# Shaping a nanobody against a DUF721 domain

An isoleucine flanked by two phenylalanines marks a loop of the target, a DUF721 domain-containing protein from the Parcubacteria group. This hydrophobic stretch and a neighbouring helix rich in charged residues form the site for a 122-residue nanobody. All structures and effects on binding described here are computed, and none has been tested by experiment.

Target sequence: MELLKKRFSSLKKDLEERTKQDRIFRELFKQTLIKIFNTDKNLKYVKNFYLKSNLVFLETKNKSFAQEVSLREAEIIKQVNQKFIFAIKRIVIK

Starting nanobody: QVQLQESGGGLVQAGGSLRLSCAASGTTFSILSMGWYRQAPGKERELVASIFSGGSTSYADSVKGRFTISRDNAKNTVYLQMNSLKPEDTAVYYCAVNTYRDNGNLIVTVYWGQGTQVTVSS

Backbone model:
Amino acid sequence: MELLKKRFSSLKKDLEERTKQDRIFRELFKQTLIKIFNTDKNLKYVKNFYLKSNLVFLETKNKSFAQEVSLREAEIIKQVNQKFIFAIKRIVIK
Amino acid sequence: QVQLQESGGGLVQAGGSLRLSCAASGTTFSILSMGWYRQAPGKERELVASIFSGGSTSYADSVKGRFTISRDNAKNTVYLQMNSLKPEDTAVYYCAVNTYRDNGNLIVTVYWGQGTQVTVSS
Repeated sequence: MELLKKRFSSLKKDLEERTKQDRIFRELFKQTLIKIFNTDKNLKYVKNFYLKSNLVFLETKNKSFAQEVSLREAEIIKQVNQKFIFAIKRIVIK
Repeated sequence: QVQLQESGGGLVQAGGSLRLSCAASGTTFSILSMGWYRQAPGKERELVASIFSGGSTSYADSVKGRFTISRDNAKNTVYLQMNSLKPEDTAVYYCAVNTYRDNGNLIVTVYWGQGTQVTVSS
């Protein structure tokens, strides 16, 4: 019982840190999109996004928004990487 | 404020090893992650490796399998073990620390070390 409680506490701490990391990334990425597109109106086209293996997966059904993100991918990545120590390489649109 | 003290750079032959250290100190701060960047002459600064407070790590493709990032939580110190060094690893290596403040308004800050030279001779 004591060993299981220690393992659960360690797992809970890891999950809390990962959740905090995700929240910080999400806010920074949103702020970057607003800055680059000079509007927050495009955020309504973002169904979801997440970071996995140095890749940002962006879910959107709006083809025009998807194309704009792809065209400005390098600038978006550059600005995010200036403030977030995590070598983002690509934005993958789903 | 966060202060960073780097050490461990130098000259090494190709195939050799070096271990970089960076100790973070200062007033109250919350650390999100620590990491190492490098900048070779005429090139942009690039992330080499990072480690989050929860232990997750990330590496540049060019160093995977050769470099290992680790952290000593008791000392607030991050390490970069560099093995199988190549001449293309020659650069100034910078320690970087991501801090955050979360009081309803998220503020994320990056602190940089002064840099330490790593030179890999062929």

Numbering is sequential along each chain, without an antibody scheme. Edits are always to the binder, and each design is compared with the parent sequence, the best so far.

## 1. Position 53

Serine 53 to threonine has no predicted effect on binding to the target. In CDR2, Ser53 donates a hydrogen bond to the target's Glu17, whereas threonine only grazes Glu17 and Gln21. That bond therefore seems dispensable here. The parent sequence stays.

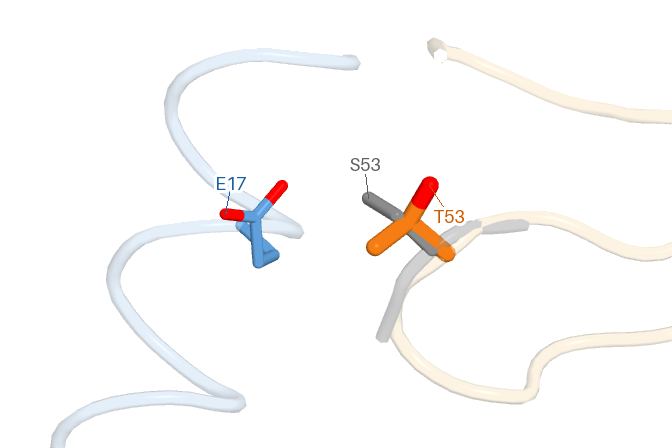
Serine 53 to threonine beside Glu17, with the old side chain gray, the new one orange and target residues blue. Only one of the repeated predictions is pictured each time, with dashes for its possible hydrogen bonds; the text goes by what most predictions agree on, which may be fewer bonds.

## 2. Positions 52, 98 and 102

The variant combining phenylalanine 52 to leucine, asparagine 98 to valine and aspartate 102 to glutamate shows reduced predicted binding. In the parent, Phe52 rests on the target's Gln21, Phe84 and Phe86, Asn98 hydrogen-bonds to the backbone of its Lys83 and Ile85, and Asp102 pairs with its Arg23. Valine's side chain cannot make such hydrogen bonds, but the variant has no reliable pose to confirm a cause.

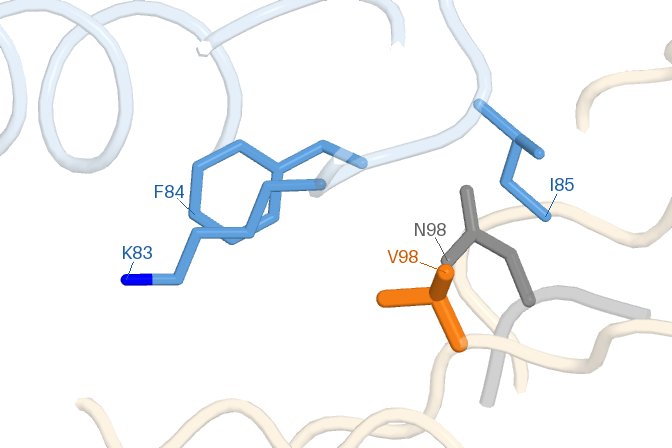
Asparagine 98 to valine, with the target's Lys83, Phe84 and Ile85.

## 3. Positions 50, 58 and 106

In silico, serine 50 to tryptophan, serine 58 to phenylalanine and leucine 106 to tyrosine together should lower affinity. The CDR2 serines originally brush the target's Phe86 and Asn54, respectively, while Leu106 of CDR3 lies against its Ile24 and Glu27. The added rings may crowd the interface, although their placement is uncertain.

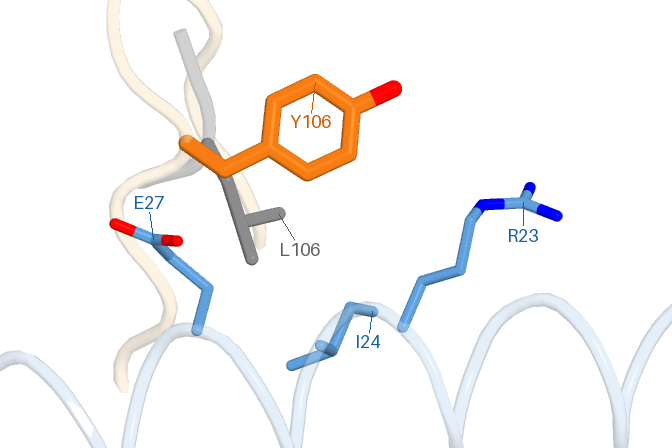
Leucine 106 to tyrosine, with the target's Arg23, Ile24 and Glu27.

## 4. Position 100

For tyrosine 100 to glutamine, the prediction is weakened binding relative to the parent sequence. Tyr100 of CDR3 hydrogen-bonds to the target's Lys20 and packs against Lys20 and Ile24. Glutamine can also form hydrogen bonds, yet yields no dependable complex, suggesting that the ring's shape and packing matter.

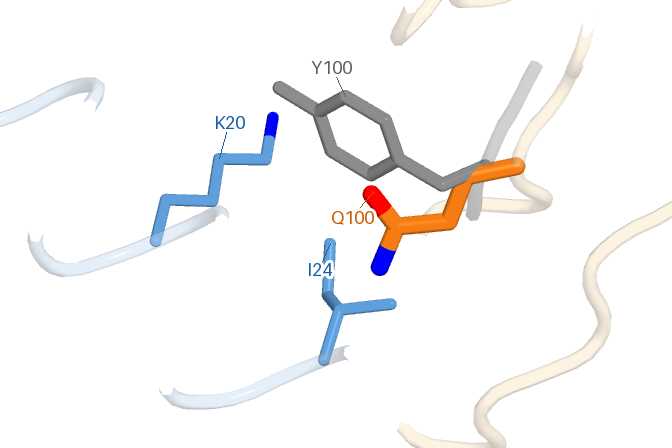
Tyrosine 100 to glutamine, with the target's Lys20 and Ile24.

## 5. Positions 33, 96 and 106

When serine 33 to asparagine, alanine 96 to aspartate and leucine 106 to tyrosine are examined together, the result is a large predicted loss. Ser33 of CDR1 and Ala96 of CDR3 both skim the target's Ile85 in the parent. Larger polar groups, one of them charged, may suit that hydrophobic neighbour poorly, but the pose is unresolved and the leucine against Ile24 is also gone.

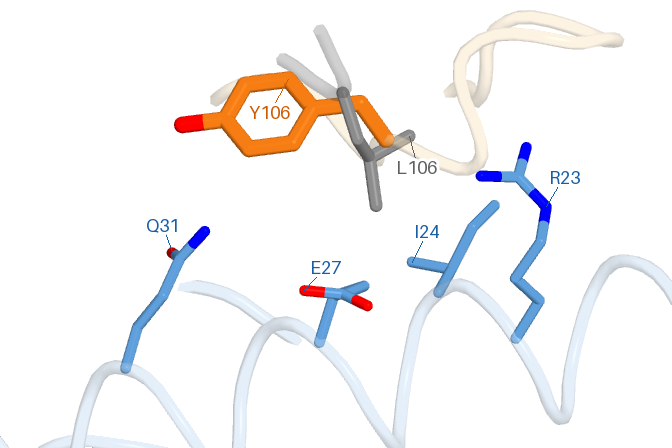
Leucine 106 to tyrosine, laid onto the parent's pose, with the target's Arg23, Ile24, Glu27 and Gln31.

## 6. Position 56

Serine 56 to threonine is neutral for predicted binding. Neither residue keeps a steady contact with the target from this CDR2 position. Elsewhere, the binder's Tyr37 gains a hydrogen bond to the backbone of the target's Asn81, and its Ser50 settles against Ile85, without evident benefit. The edit is not retained.

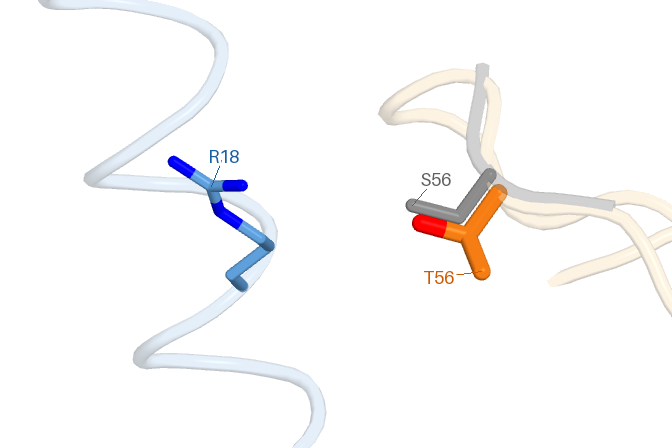
Serine 56 to threonine, with the target's Arg18.

## 7. Positions 50 and 110

The variant with serine 50 to tryptophan and valine 110 to isoleucine shows lower modelled binding. The parent's Val110, in CDR3, packs against the target's Lys83. Isoleucine is a modest enlargement, while tryptophan adds considerable bulk near the target's Phe86. Without a trustworthy pose or separate edits, neither can be singled out.

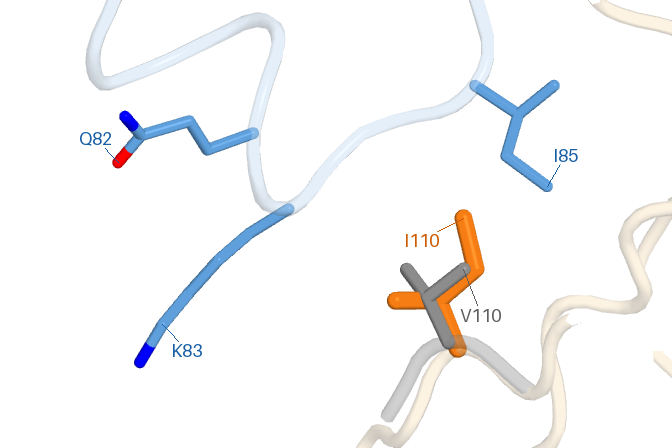
Valine 110 to isoleucine, laid onto the parent's pose, with the target's Gln82, Lys83 and Ile85.

## 8. Positions 33 and 100

In silico, serine 33 to glutamine with tyrosine 100 to tryptophan should reduce affinity. Glutamine lengthens a side chain already at the edge of the target's Ile85. Tryptophan stays aromatic but lacks the hydroxyl that tyrosine offers the target's Lys20. Either could contribute, and the new contacts remain undefined.

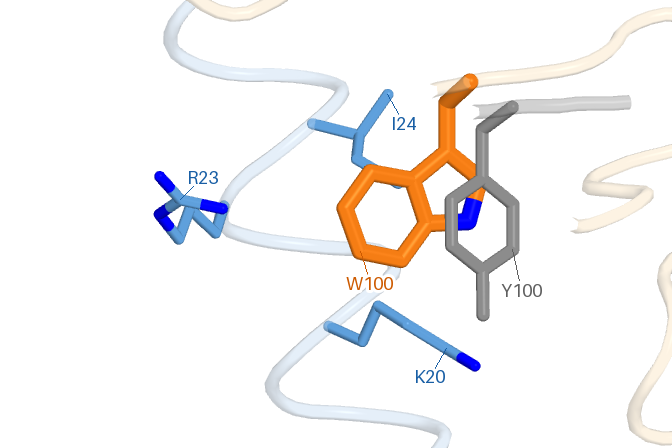
Tyrosine 100 to tryptophan, with the target's Lys20, Arg23 and Ile24.

## 9. Positions 54 and 96

With glycine 54 to glutamine and alanine 96 to tyrosine, predicted binding is greatly weakened relative to the parent sequence. Gly54 of CDR2 originally just meets the target's Asp14 and Glu17, as Ala96 does its Ile85. No credible pose emerges. Light contact need not mean spare room, and replacing glycine may also strain the loop.

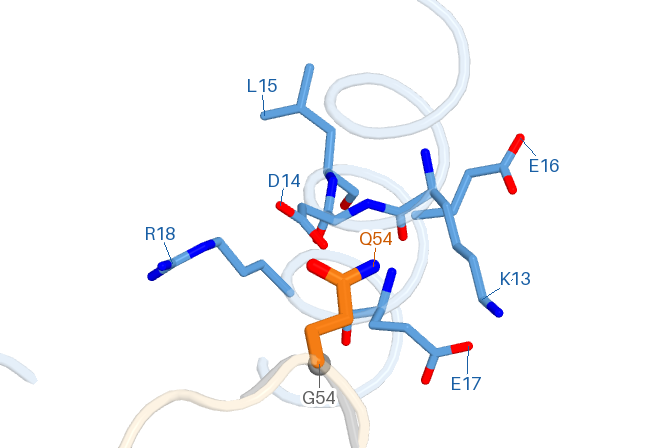
Glycine 54 to glutamine, laid onto the parent's pose, with the target's Lys13 through Arg18.

## 10. Position 106

Testing leucine 106 to tryptophan gives a loss in computed binding. Leucine's fit against the target's Ile24 and Glu27 gives way to an uncertain complex. This isolated edit suggests that the helix surface prefers a compact aliphatic group to a broad ring, consistent with both designs containing Tyr106.

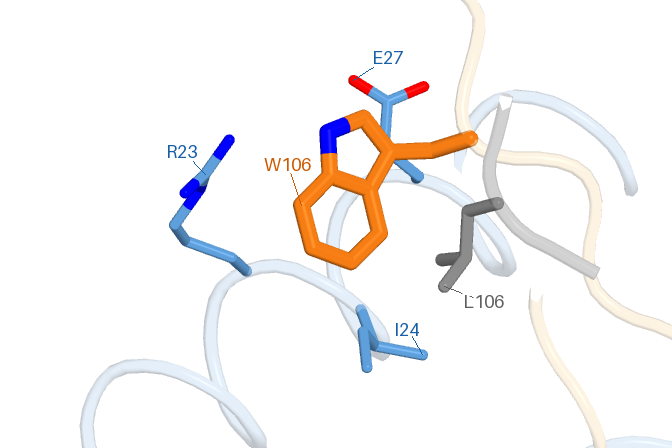
Leucine 106 to tryptophan, with the target's Arg23, Ile24 and Glu27.

## 11. Positions 98 and 100

Asparagine 98 to leucine with tyrosine 100 to tryptophan is predicted to be unfavorable. Leucine resembles asparagine in size but lacks the amide that engages the target's backbone at Lys83 and Ile85. Tryptophan alters the partner of the target's Lys20. Lost hydrogen bonds are a plausible explanation, though the variant cannot be placed reliably.

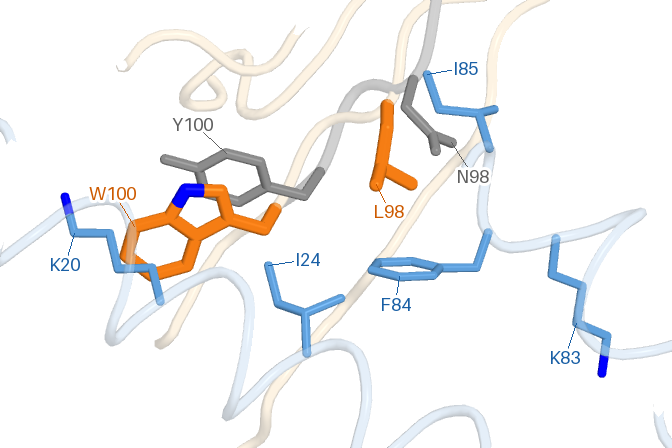
Asparagine 98 to leucine and tyrosine 100 to tryptophan, with the target's Lys20, Ile24 and Lys83 through Ile85.

## 12. Positions 32, 35 and 106

The variant carrying leucine 32 to isoleucine, glycine 35 to tyrosine and leucine 106 to glutamate shows diminished predicted binding. In the parent's CDR1, Leu32 nestles among the target's Gln21, Ile24 and Phe84, while Gly35 has no lasting contact. Altered branching, added bulk or repulsion between Glu106 and the target's Glu27 could each be responsible; the uncertain pose cannot distinguish them.

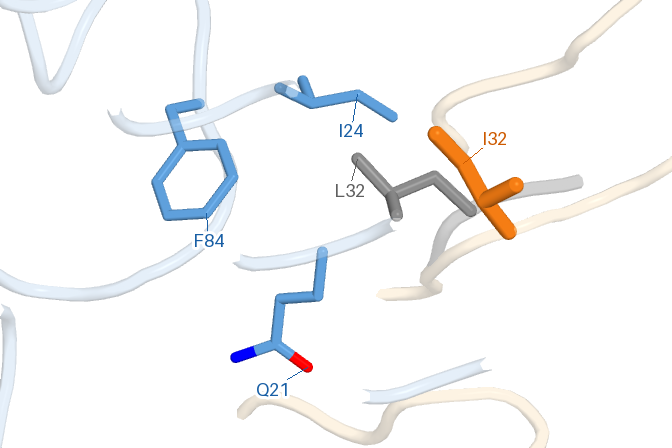
Leucine 32 to isoleucine, laid onto the parent's pose, with the target's Gln21, Ile24 and Phe84.

## 13. Positions 35 and 52

In silico, glycine 35 to tyrosine with phenylalanine 52 to tyrosine should lower affinity. One edit inserts a ring where there was no side chain, and the other adds a hydroxyl to the ring facing the target's Phe84 and Phe86. Crowding or burial of a polar group is possible, but no firm binding geometry is obtained.

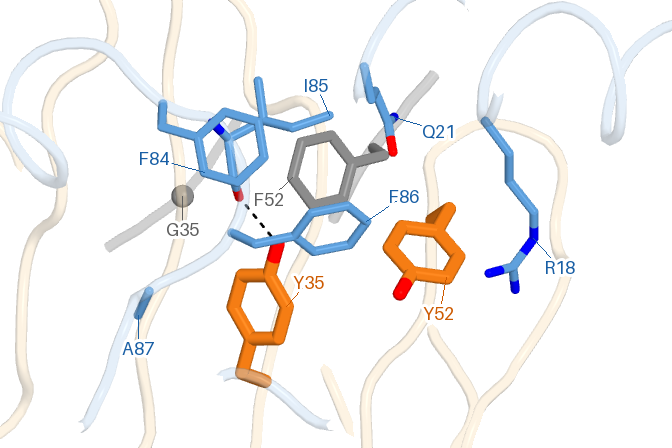
Glycine 35 and phenylalanine 52 to tyrosine, with the target's Arg18, Gln21 and Phe84 through Ala87.

## 14. Positions 50, 53 and 96

For serine 50 to tryptophan, serine 53 to asparagine and alanine 96 to isoleucine, the prediction is much weaker binding. The edits enlarge residues next to the target's Phe86, Glu17 and Ile85, respectively, and leave the pose in doubt. Every large predicted loss so far includes a replacement of Ala96, whether charged, aromatic or aliphatic. This suggests limited space, although that position is never edited alone.

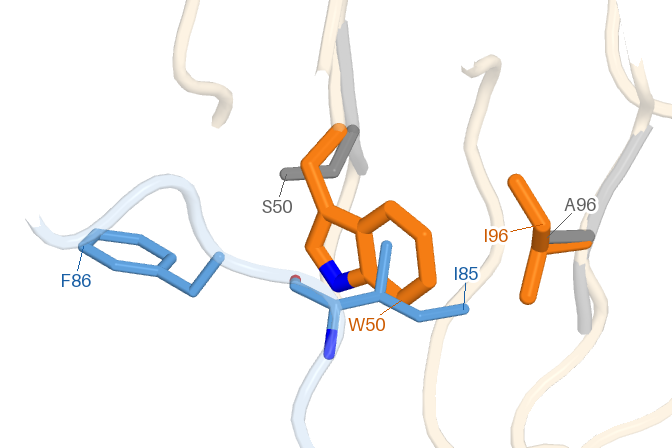
Serine 50 to tryptophan and alanine 96 to isoleucine, laid onto the parent's pose, with the target's Ile85 and Phe86.

## 15. Position 33

When serine 33 to glycine is examined, the result is a large gain in predicted binding. Serine grazes the target's Ile85, and glycine lightly meets both Ile85 and Phe86. The larger changes lie elsewhere: the binder's Leu32 reaches Phe86, its framework Tyr37 hydrogen-bonds to the Ile85 backbone, and its Gly54 backbone bonds to Gln21.

Removing the side chain probably lets the target loop seat more closely, which also fits the predicted losses in designs containing Asn33 or Gln33. This design becomes the parent sequence.

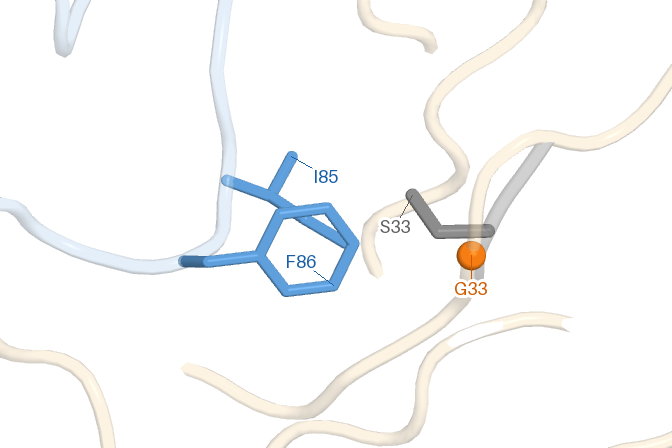
Serine 33 to glycine, with the target's Ile85 and Phe86.

## 16. Positions 52 and 108

Phenylalanine 52 to tryptophan with valine 108 to leucine is predicted to be favorable. Trp52 keeps the target's Gln21, Phe84 and Phe86 as partners, presenting a broader ring. In CDR3, Val108 only skims the target's Ile24 and Lys83, whereas leucine packs against both and reaches Leu28. Fuller hydrophobic packing is a likely explanation, though the credit cannot be divided. Both edits enter the parent sequence.

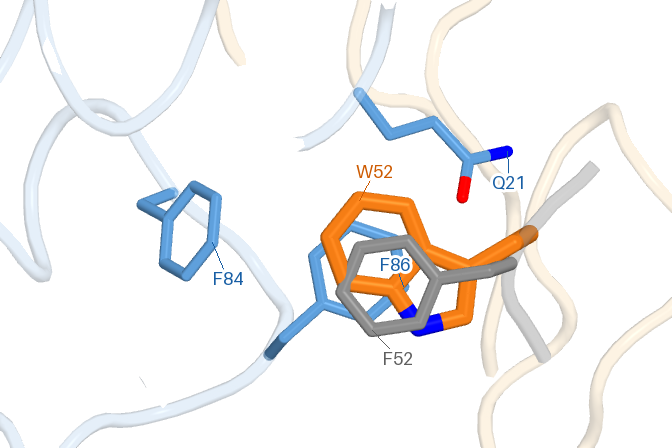
Phenylalanine 52 to tryptophan, with the target's Gln21, Phe84 and Phe86.

## 17. Position 107

The isoleucine 107 to threonine variant shows essentially unchanged predicted binding. Although it lies between two contacting CDR3 leucines, neither side chain engages the target steadily, which probably explains the tolerance for a polar group. The parent sequence keeps Ile107.

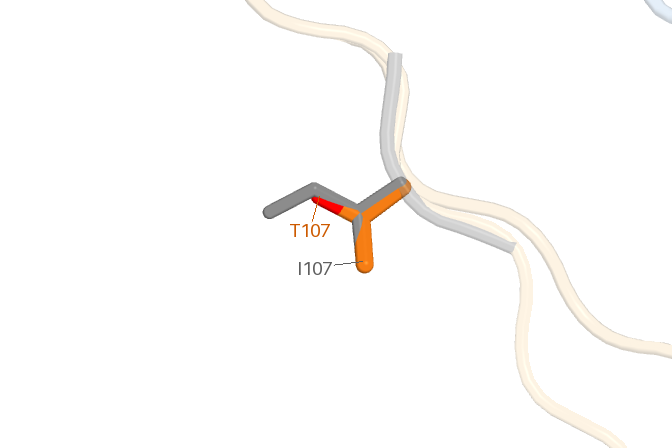
Isoleucine 107 to threonine, with no target residue close enough to be drawn.

## 18. Positions 29, 56 and 102

In silico, phenylalanine 29 to tyrosine, serine 56 to arginine and aspartate 102 to glutamate together should raise affinity. Position 29 has no stable target contact before or after, and Glu102 preserves the salt bridge to the target's Arg23. Arg56 packs on the target's Arg18, which serine only brushes in the current parent. Arginines can stack, but their like charges repel, so the contacts do not clearly explain the gain. All three edits are carried forward.

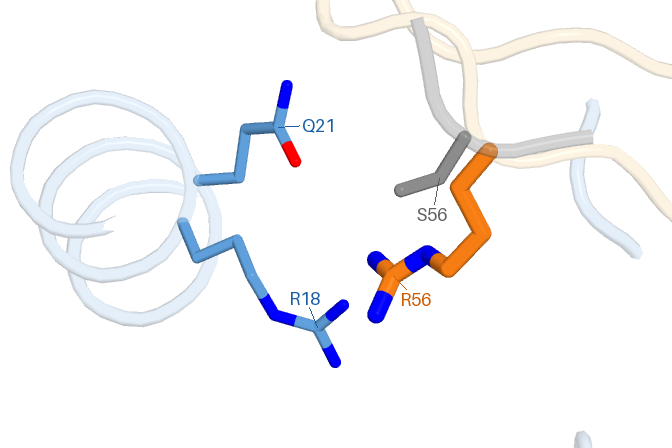
Serine 56 to arginine, with the target's Arg18 and Gln21.

## 19. Position 108

For leucine 108 to arginine, predicted binding is sharply weakened relative to the parent sequence. Leucine's packing on the target's Ile24, Leu28 and Lys83 shrinks to a glancing contact with Lys83. The binder's Leu106 also loses its packing on Glu27 and its backbone hydrogen bond to Gln31. A new salt bridge between the binder's Asp61 and the target's Lys89 does not compensate. A positive charge appears ill suited to this hydrophobic patch beside a lysine, and Leu108 stays.

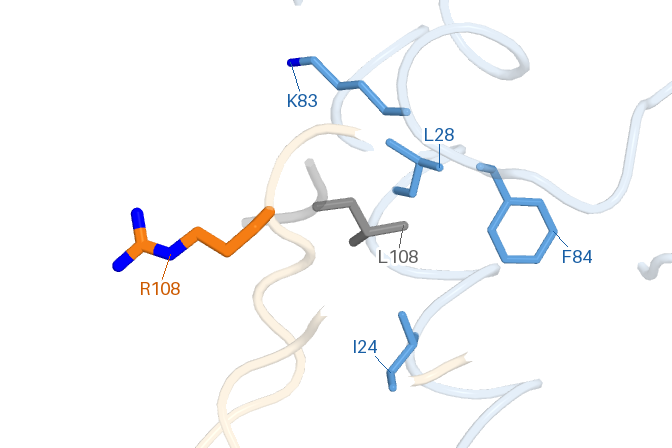
Leucine 108 to arginine, with the target's Ile24, Leu28, Lys83 and Phe84.

## The resulting nanobody and its site

Design 18 is the best overall, with a confidently modelled interface and far better predicted binding than the start. It carries Tyr29, Gly33, Trp52, Arg56, Glu102 and Leu108.

Final nanobody: QVQLQESGGGLVQAGGSLRLSCAASGTTYSILGMGWYRQAPGKERELVASIWSGGRTSYADSVKGRFTISRDNAKNTVYLQMNSLKPEDTAVYYCAVNTYRENGNLILTVYWGQGTQVTVSS

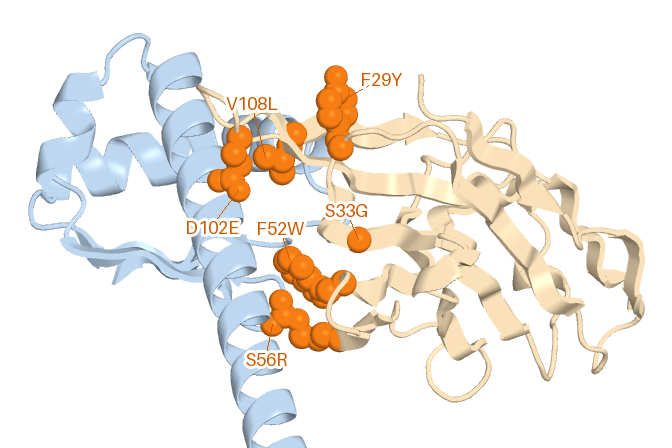
The final complex, with the target pale blue, the binder pale orange and side chains that differ from the start as orange spheres.

The predictions favor a close fit around the target loop from Phe84 to Phe86. On the binder, this means glycine at 33, leucine at 32 and an aromatic residue, here tryptophan, at 52, with framework Leu47 against Phe86 and Ala87. Tyr37 and Asn98 supply hydrogen bonds to the target's backbone.

Along the target helix, the models favor binder leucines at 106 and 108 over Ile24, tyrosine at 100 beside Lys20, and an acidic residue at 102 opposite Arg23. Binder positions 53, 56 and 107 appear more permissive.

The predictions argue most directly against arginine at binder position 108, tryptophan at 106 and glutamine at 100. On the weaker evidence of combined edits, they also discourage replacing Asn98 with a hydrophobic residue or adding bulk at 33, 35, 50, 54 and especially 96.